# Mutating a minibinder against a Trichoderma tautomerase-like protein

The target is a tautomerase cis-CaaD-like domain-containing protein from Trichoderma.

Target sequence: MPHWLVYHPPSAYADDESKDALVKAVTDFYLGIGLPAFYVVINFIKVAHEDFYVGGARRGPDDKPFVRFTINHVAHNYPDDDQIKREAGDAFNQLLTPLMKGKYDWEFHISETDRRLWKINGFTPPEEDSEGQELWAKENSPVPY

Starting binder sequence: SKRRVIERLESLRDEARRDGDPEAEMLEYLIDYARKAGDSDEIFWAAQMLVLIALRMAERARQ

Predicted complex (target, then binder):
Amino acid sequence: MPHWLVYHPPSAYADDESKDALVKAVTDFYLGIGLPAFYVVINFIKVAHEDFYVGGARRGPDDKPFVRFTINHVAHNYPDDDQIKREAGDAFNQLLTPLMKGKYDWEFHISETDRRLWKINGFTPPEEDSEGQELWAKENSPVPY
Amino acid sequence: SKRRVIERLESLRDEARRDGDPEAEMLEYLIDYARKAGDSDEIFWAAQMLVLIALRMAERARQ
């Protein structure tokens, strides 16, 4: 389950079109991987200019905006392999660079969480590659399985 | 599923070879990796790479 927290100042993502572009790129990526669409949750979190600090300095309305992504992967973890984890980071660089380059400074990291600590609408999510996950993908909703 | 990911990788590799796309070698590696995969985390990563390579190939074909 990918949960994206997109921390941004008011001067970034000021219109629906820029938000929709990010939402489409991220959602389509995980759909292509084979996840149910409703697993993808994206929150835009506006941080006032007076509260946004980078390197000890406040980023004001006339400064280049900084966008900070926390990418949470619940239950969909990468193998513990240096090359694989570096390539996973490069994957999100490929995805995000067209949306960020020339507009914003930006940074992300990926956090990983144990699937045993995950619930949706009170259900325990089905195992990957199970009939239950196929049902949830088809219904695009958590249902009894 | 593992089988579905392998089939998609093979199809994309064949396309890359036909088109002379540089991704063909990486796709060969991913096919071998996916065939040997023992758990769903390994398949998840292979599927992620499949999607990314497909996007890069499609972009090159438009150019």

All structures and binding outcomes here are computed predictions, not measurements.

## The binder's second and third helices

Round 1 mutates M to Y at position 26, in the binder's second helix. The resulting sequence is predicted to bind the target more tightly. Methionine only grazes target E87, whereas tyrosine hydrogen-bonds to it, probably because its hydroxyl gives the carboxylate a donor. This variant becomes the incumbent, the best design so far.

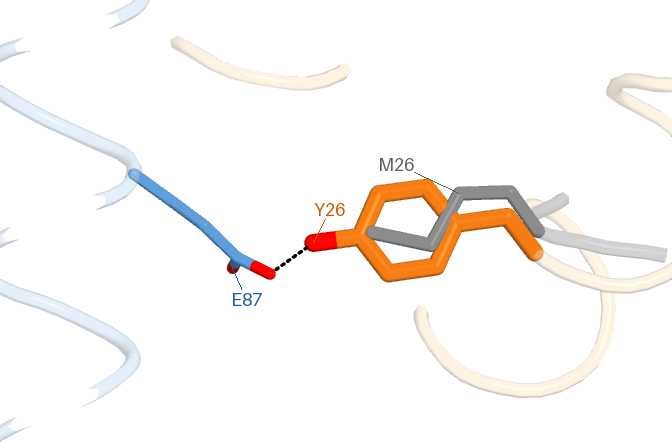
M to Y at position 26 beside target E87, with the old side chain in gray, the new one in orange and target residues in blue. Each close-up shows one of several predicted models, with close polar atoms joined by dashes; the text counts only contacts that most of the models share.

Round 2 combines Y to P at position 33, A to M at 47 and M to Q at 49. The variant is likely a far looser binder than the incumbent, which stays. Binder Y33 normally rests on target I84 and binder A47 on target I33, but the variant has no reliable pose. Proline may disrupt the second helix, though its effect is not isolated.

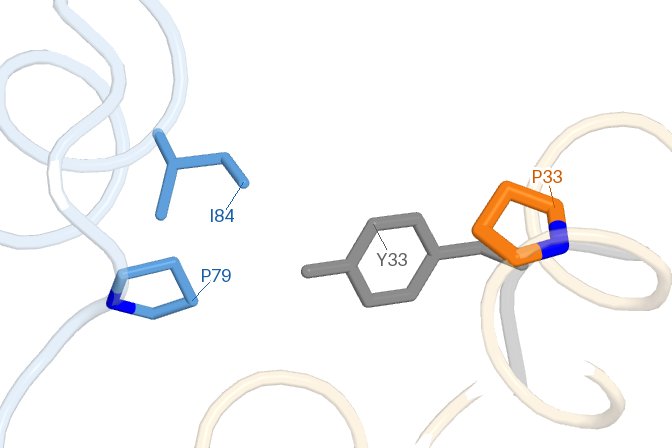
Y to P at position 33, laid onto the earlier design's pose, with target P79 and I84.

Round 3 changes A to P at position 47, Q to E at 48 and M to R at 49, all in the third helix. With these in place, predicted binding falls sharply, and they are discarded. No dependable complex emerges. Binder Q48 lies against target F29, I33, Y78 and A91, so glutamate would bring charge into a largely nonpolar patch. The neighboring proline is an equally plausible cause.

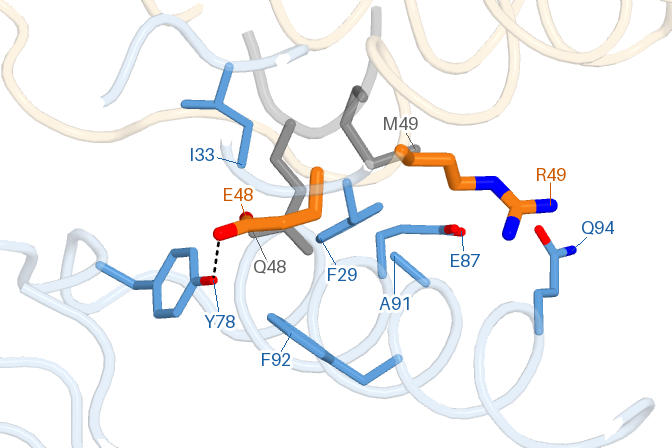
Q to E at position 48 and M to R at 49, with target residues including F29, Y78 and E87.

## The aromatic patch and its surroundings

Round 4 introduces F to W at position 44, W to Y at 45 and Q to N at 48. This variant is predicted to bind much more strongly and becomes the incumbent. Binder W44 keeps phenylalanine's contacts with target I33, H73, H76 and Y78, and its larger ring also reaches Y30, L35 and N77.

Binder Y45 stays on target I84, trades Y78 for P79 and hydrogen-bonds to E87. The shorter N48 gives up target I33 and A91 but retains F29 and the hydrogen bond to Y78. Binder D41 loses a hydrogen bond to the target N77 backbone, and binder A47 eases off target I33. Broader aromatic packing and the new bond plausibly outweigh these losses, but the credit is shared.

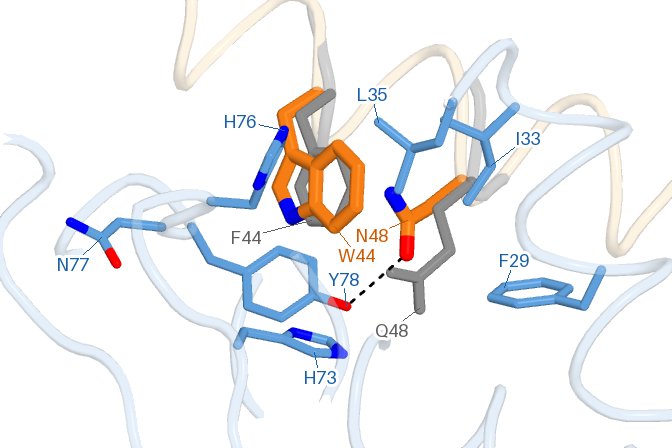
F to W at position 44 and Q to N at 48, with target residues including F29, L35, H76 and Y78.

Round 5 makes S to K at position 1, Y to F at 45 and R to P at 56. Their predicted effect is to weaken binding greatly, so the incumbent stands. The variant cannot be placed with confidence. Each original residue hydrogen-bonds to the target: S1 through its backbone to D129, Y45 to E87 and R56 to Q94. Phenylalanine and proline lack the side-chain donors, which may contribute.

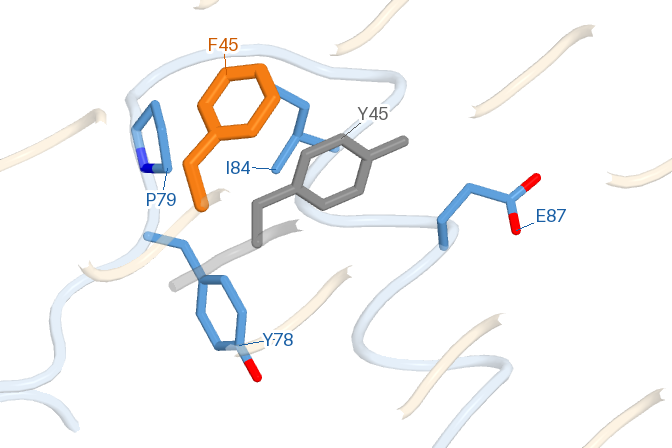
Y to F at position 45, with target Y78, P79, I84 and E87.

Round 6 changes D to S at position 41, E to V at 42 and M to L at 49. Carrying these, the binder is expected to attach far less firmly, and none is kept. Binder D41 ordinarily sits against target N77 and P79, while E42 and M49 only brush P79 and E87, respectively. The variant's pose is uncertain, and these modest contacts do not explain so large a loss.

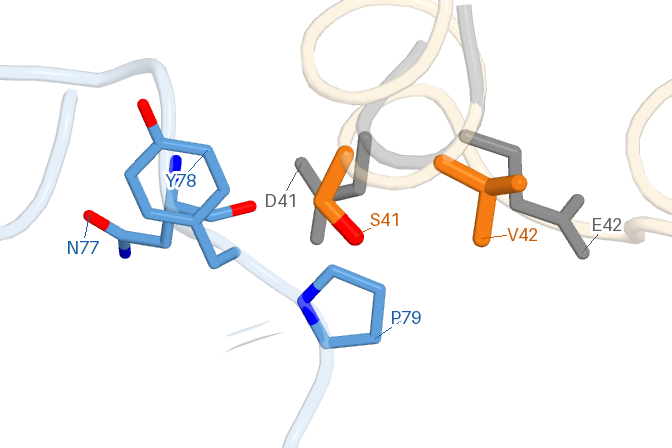
D to S at position 41 and E to V at 42, with target N77, Y78 and P79.

Round 7 mutates W to N at position 44. This sequence is predicted to bind far more loosely and is set aside. It yields no trustworthy pose. A small amide presumably cannot replace an indole ring that spans the target surface from Y30 and L35 to H76 and Y78.

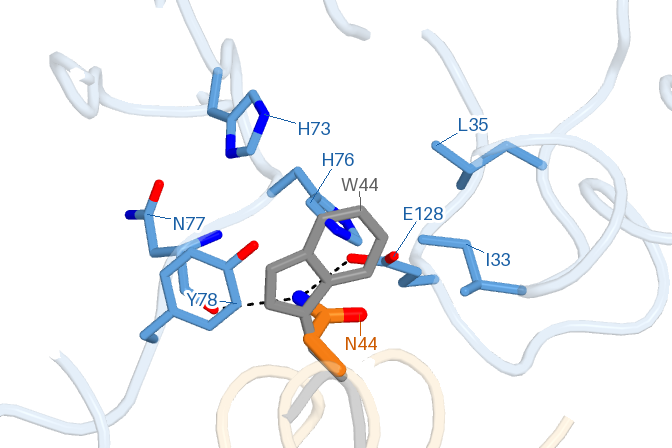
W to N at position 44, with target residues including I33, L35, H76 and Y78.

Round 8 tests A to I at position 47. The variant is likely much looser than the incumbent, so alanine stays. Isoleucine presses on target I33, which alanine only skims, but binder S40, W44 and Y45 lose contact with target E128, N77 and P79, respectively. The branched side chain may act as a wedge, gaining local packing while shifting the helix.

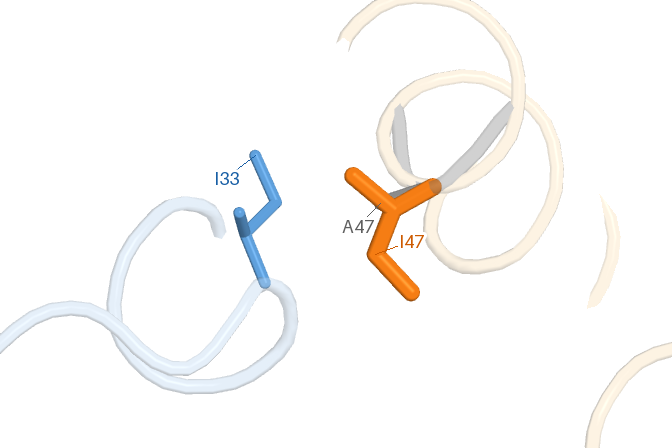
A to I at position 47, with target I33.

## The flanks of the third helix

Round 9 changes L to M at position 52. With methionine in place, predicted binding rises, and the variant becomes the incumbent. It preserves leucine's packing on target A91 and Q94 and the backbone hydrogen bond to Q94, and adds F29 and L95, although binder Y45 leaves target P79. An unbranched side chain may settle more easily here.

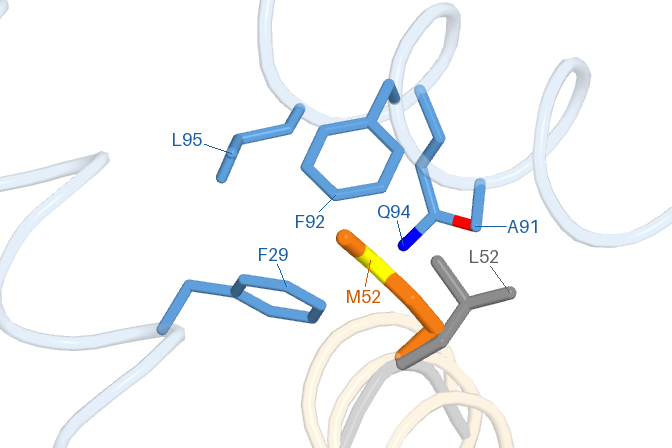
L to M at position 52, with target F29, A91, F92, Q94 and L95.

Round 10 combines D to Y at position 41, E to D at 42 and R to F at 56. The variant probably binds much less strongly, by prediction, and is dropped. Its placement is unresolved. Tyrosine may crowd the target loop at N77 and P79, and phenylalanine cannot reproduce arginine's hydrogen bond to target Q94, but neither explanation is tested separately.

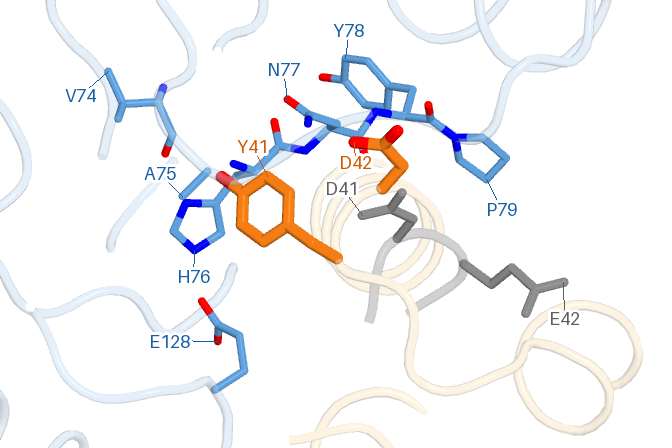
D to Y at position 41 and E to D at 42, laid onto the earlier design's pose, with target residues including N77, P79 and E128.

Round 11 makes E to I at position 42, M to L at 52 and R to K at 56. The computed effect is a large weakening of binding, with no credible pose, and the incumbent remains. Leucine was compatible with a stable pose earlier, and binder E42 hardly meets target P79. Lysine may hold target Q94 less well than arginine does, but the contacts leave the cause open.

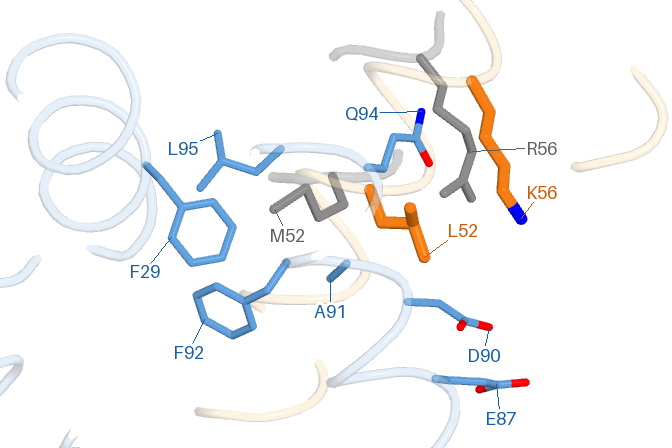
M to L at position 52 and R to K at 56, with target residues including F29, A91, Q94 and L95.

Round 12 introduces E to D at position 23, M to A at 52 and L to Q at 55. Carrying these, the binder is predicted to attach more firmly, and all are carried forward. Binder A52 gives up packing on target F29, Q94 and L95 but keeps A91 and the backbone bond to Q94. Binder Q55 lightly touches those vacated residues, while position 23 has no lasting target contact before or after. The contacts do not explain the gain, but they suggest that bulk at 52 is dispensable.

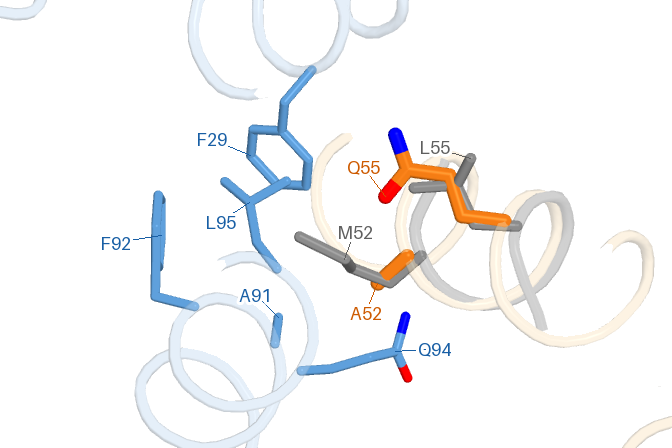
M to A at position 52 and L to Q at 55, with target F29, A91, F92, Q94 and L95.

## Contacts around target Y78 and E87

Round 13 changes Y to R at position 26, N to Q at 48 and Q to L at 55. This sequence is predicted to bind more loosely and is not kept. Binder R26 forms a salt bridge with target E87 in place of tyrosine's hydrogen bond. Binder Q48 adds packing on target A88 and A91 and a hydrogen bond to the A88 backbone, and binder L55 settles on target F29. However, binder W44 loses target N77, so the longer amide may displace the helix despite the added contacts.

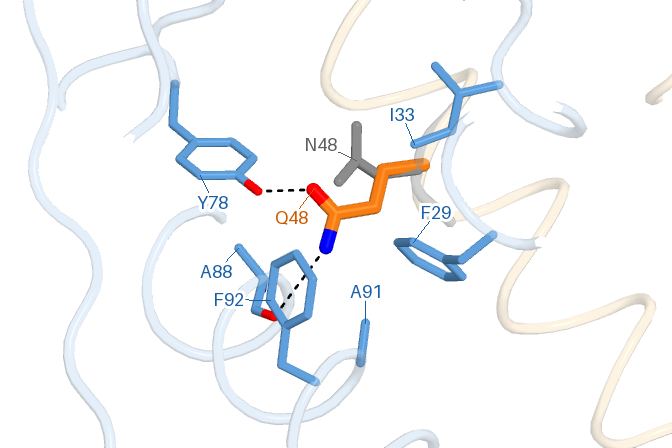
N to Q at position 48, with target residues including F29, Y78, A88 and A91.

Round 14 repeats W to N at position 44 on the newer incumbent. The variant is likely a far looser binder, and tryptophan stays. This time a pose is available: asparagine touches target H76 and hydrogen-bonds to E128 and the N77 backbone. Packing on target Y30, I33, L35, H73 and Y78 disappears, as does binder S40's contact with E128. Polar bonds apparently cannot repay the loss of buried surface.

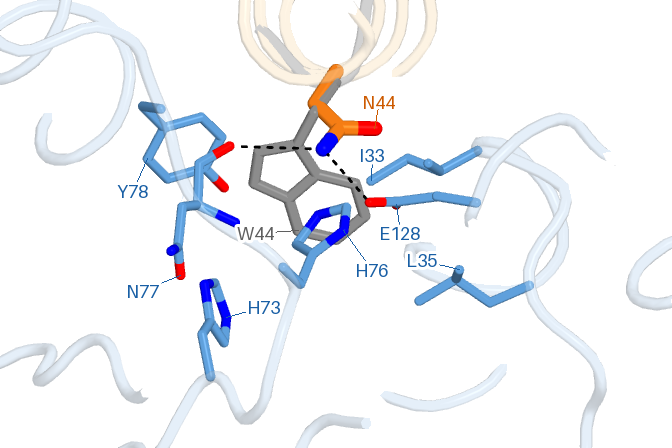
W to N at position 44, with target residues including H76, N77 and E128.

Round 15 combines W to M at position 44, Y to F at 45 and V to L at 51. With these in place, predicted binding falls steeply, no clear pose remains, and the incumbent holds. Methionine lacks tryptophan's broad face, phenylalanine cannot hydrogen-bond to target E87, and leucine adds bulk where valine fits against target F29, G32 and I33. Any of these could contribute.

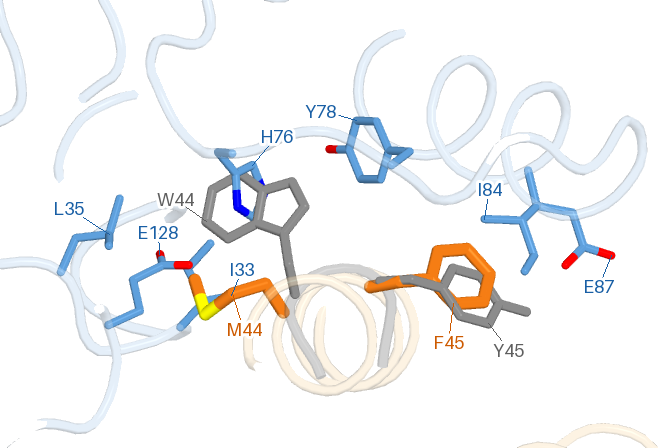
W to M at position 44 and Y to F at 45, with target residues including I33, H76, I84 and E87.

Round 16 makes D to S at position 41, E to I at 42 and R to A at 56. The variant is predicted to bind less strongly and is discarded. Binder S41 keeps target P79 but loses N77, I42 remains marginal, and A56 forfeits the hydrogen bond and most packing with target Q94. These losses plausibly explain the decline. The pose survives, so S41 and I42 do not by themselves seem to account for the unresolved poses of rounds 6 and 11.

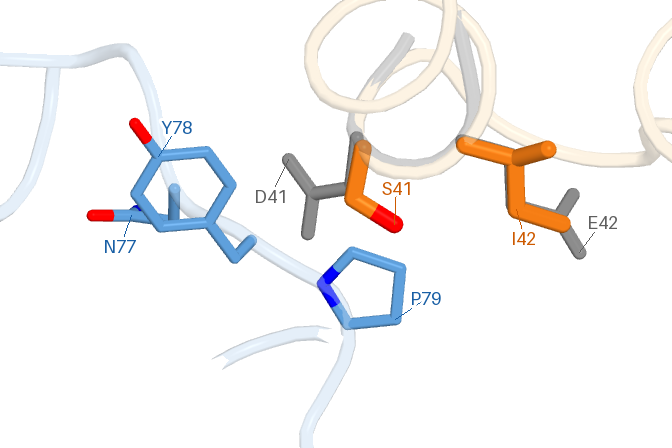
D to S at position 41 and E to I at 42, with target N77, Y78 and P79.

Round 17 tests Y to R at position 26 alone. Its predicted effect is to leave binding about as it is, and the incumbent is retained. A salt bridge with target E87 replaces tyrosine's hydrogen bond and packing, apparently an even trade. This points to position 48 or 55 as the source of the decline in round 13.

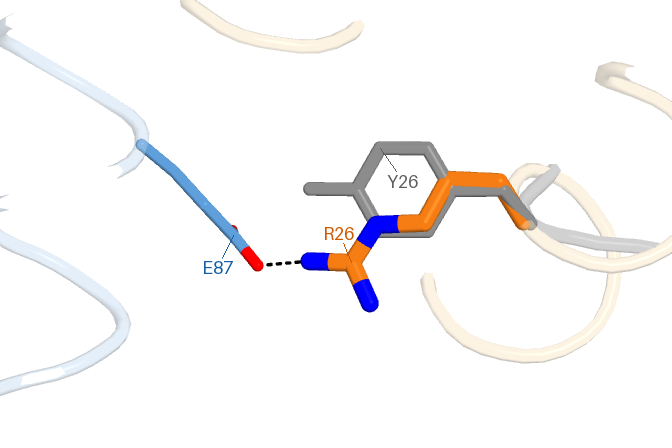
Y to R at position 26, with target E87.

## The interface as a whole

The best design comes from round 12. It carries D23, Y26, W44, Y45, N48, A52 and Q55, has a confidently modelled interface, and is predicted to bind far more tightly than the start.

Final binder sequence: SKRRVIERLESLRDEARRDGDPDAEYLEYLIDYARKAGDSDEIWYAANMLVAIAQRMAERARQ

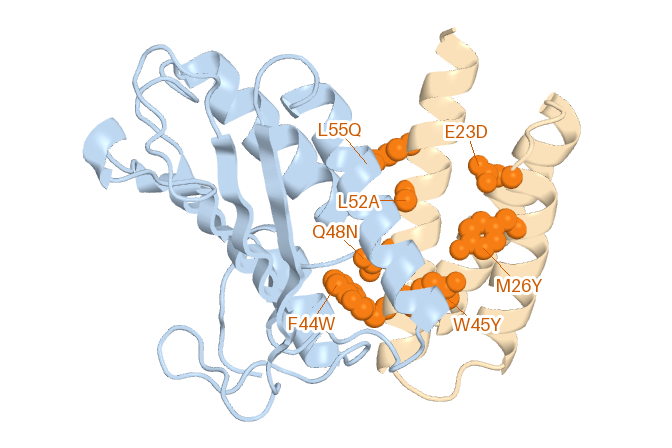
The whole final complex, with the target in pale blue, the binder in pale orange and side chains that differ from the start as orange spheres.

The predictions favor a large aromatic side chain at binder position 44, covering target Y30, I33, L35, H73 and H76 to Y78. They also favor a partner for target E87 at position 26, either tyrosine or arginine. Evidence from combined mutations supports tyrosine at 45, also bonding to E87, a short amide at 48 for target Y78, and D41 and R56 against target N77 and Q94.

Position 47 does best with alanine facing target I33, alongside binder V51. Position 52 accepts methionine or, in combination, alanine, with its backbone bond to target Q94 intact. The predictions argue against a small polar residue at 44, branched bulk at 47 and, less directly, proline in the helices. Added contacts appear to help only when they leave the packing around binder W44 undisturbed.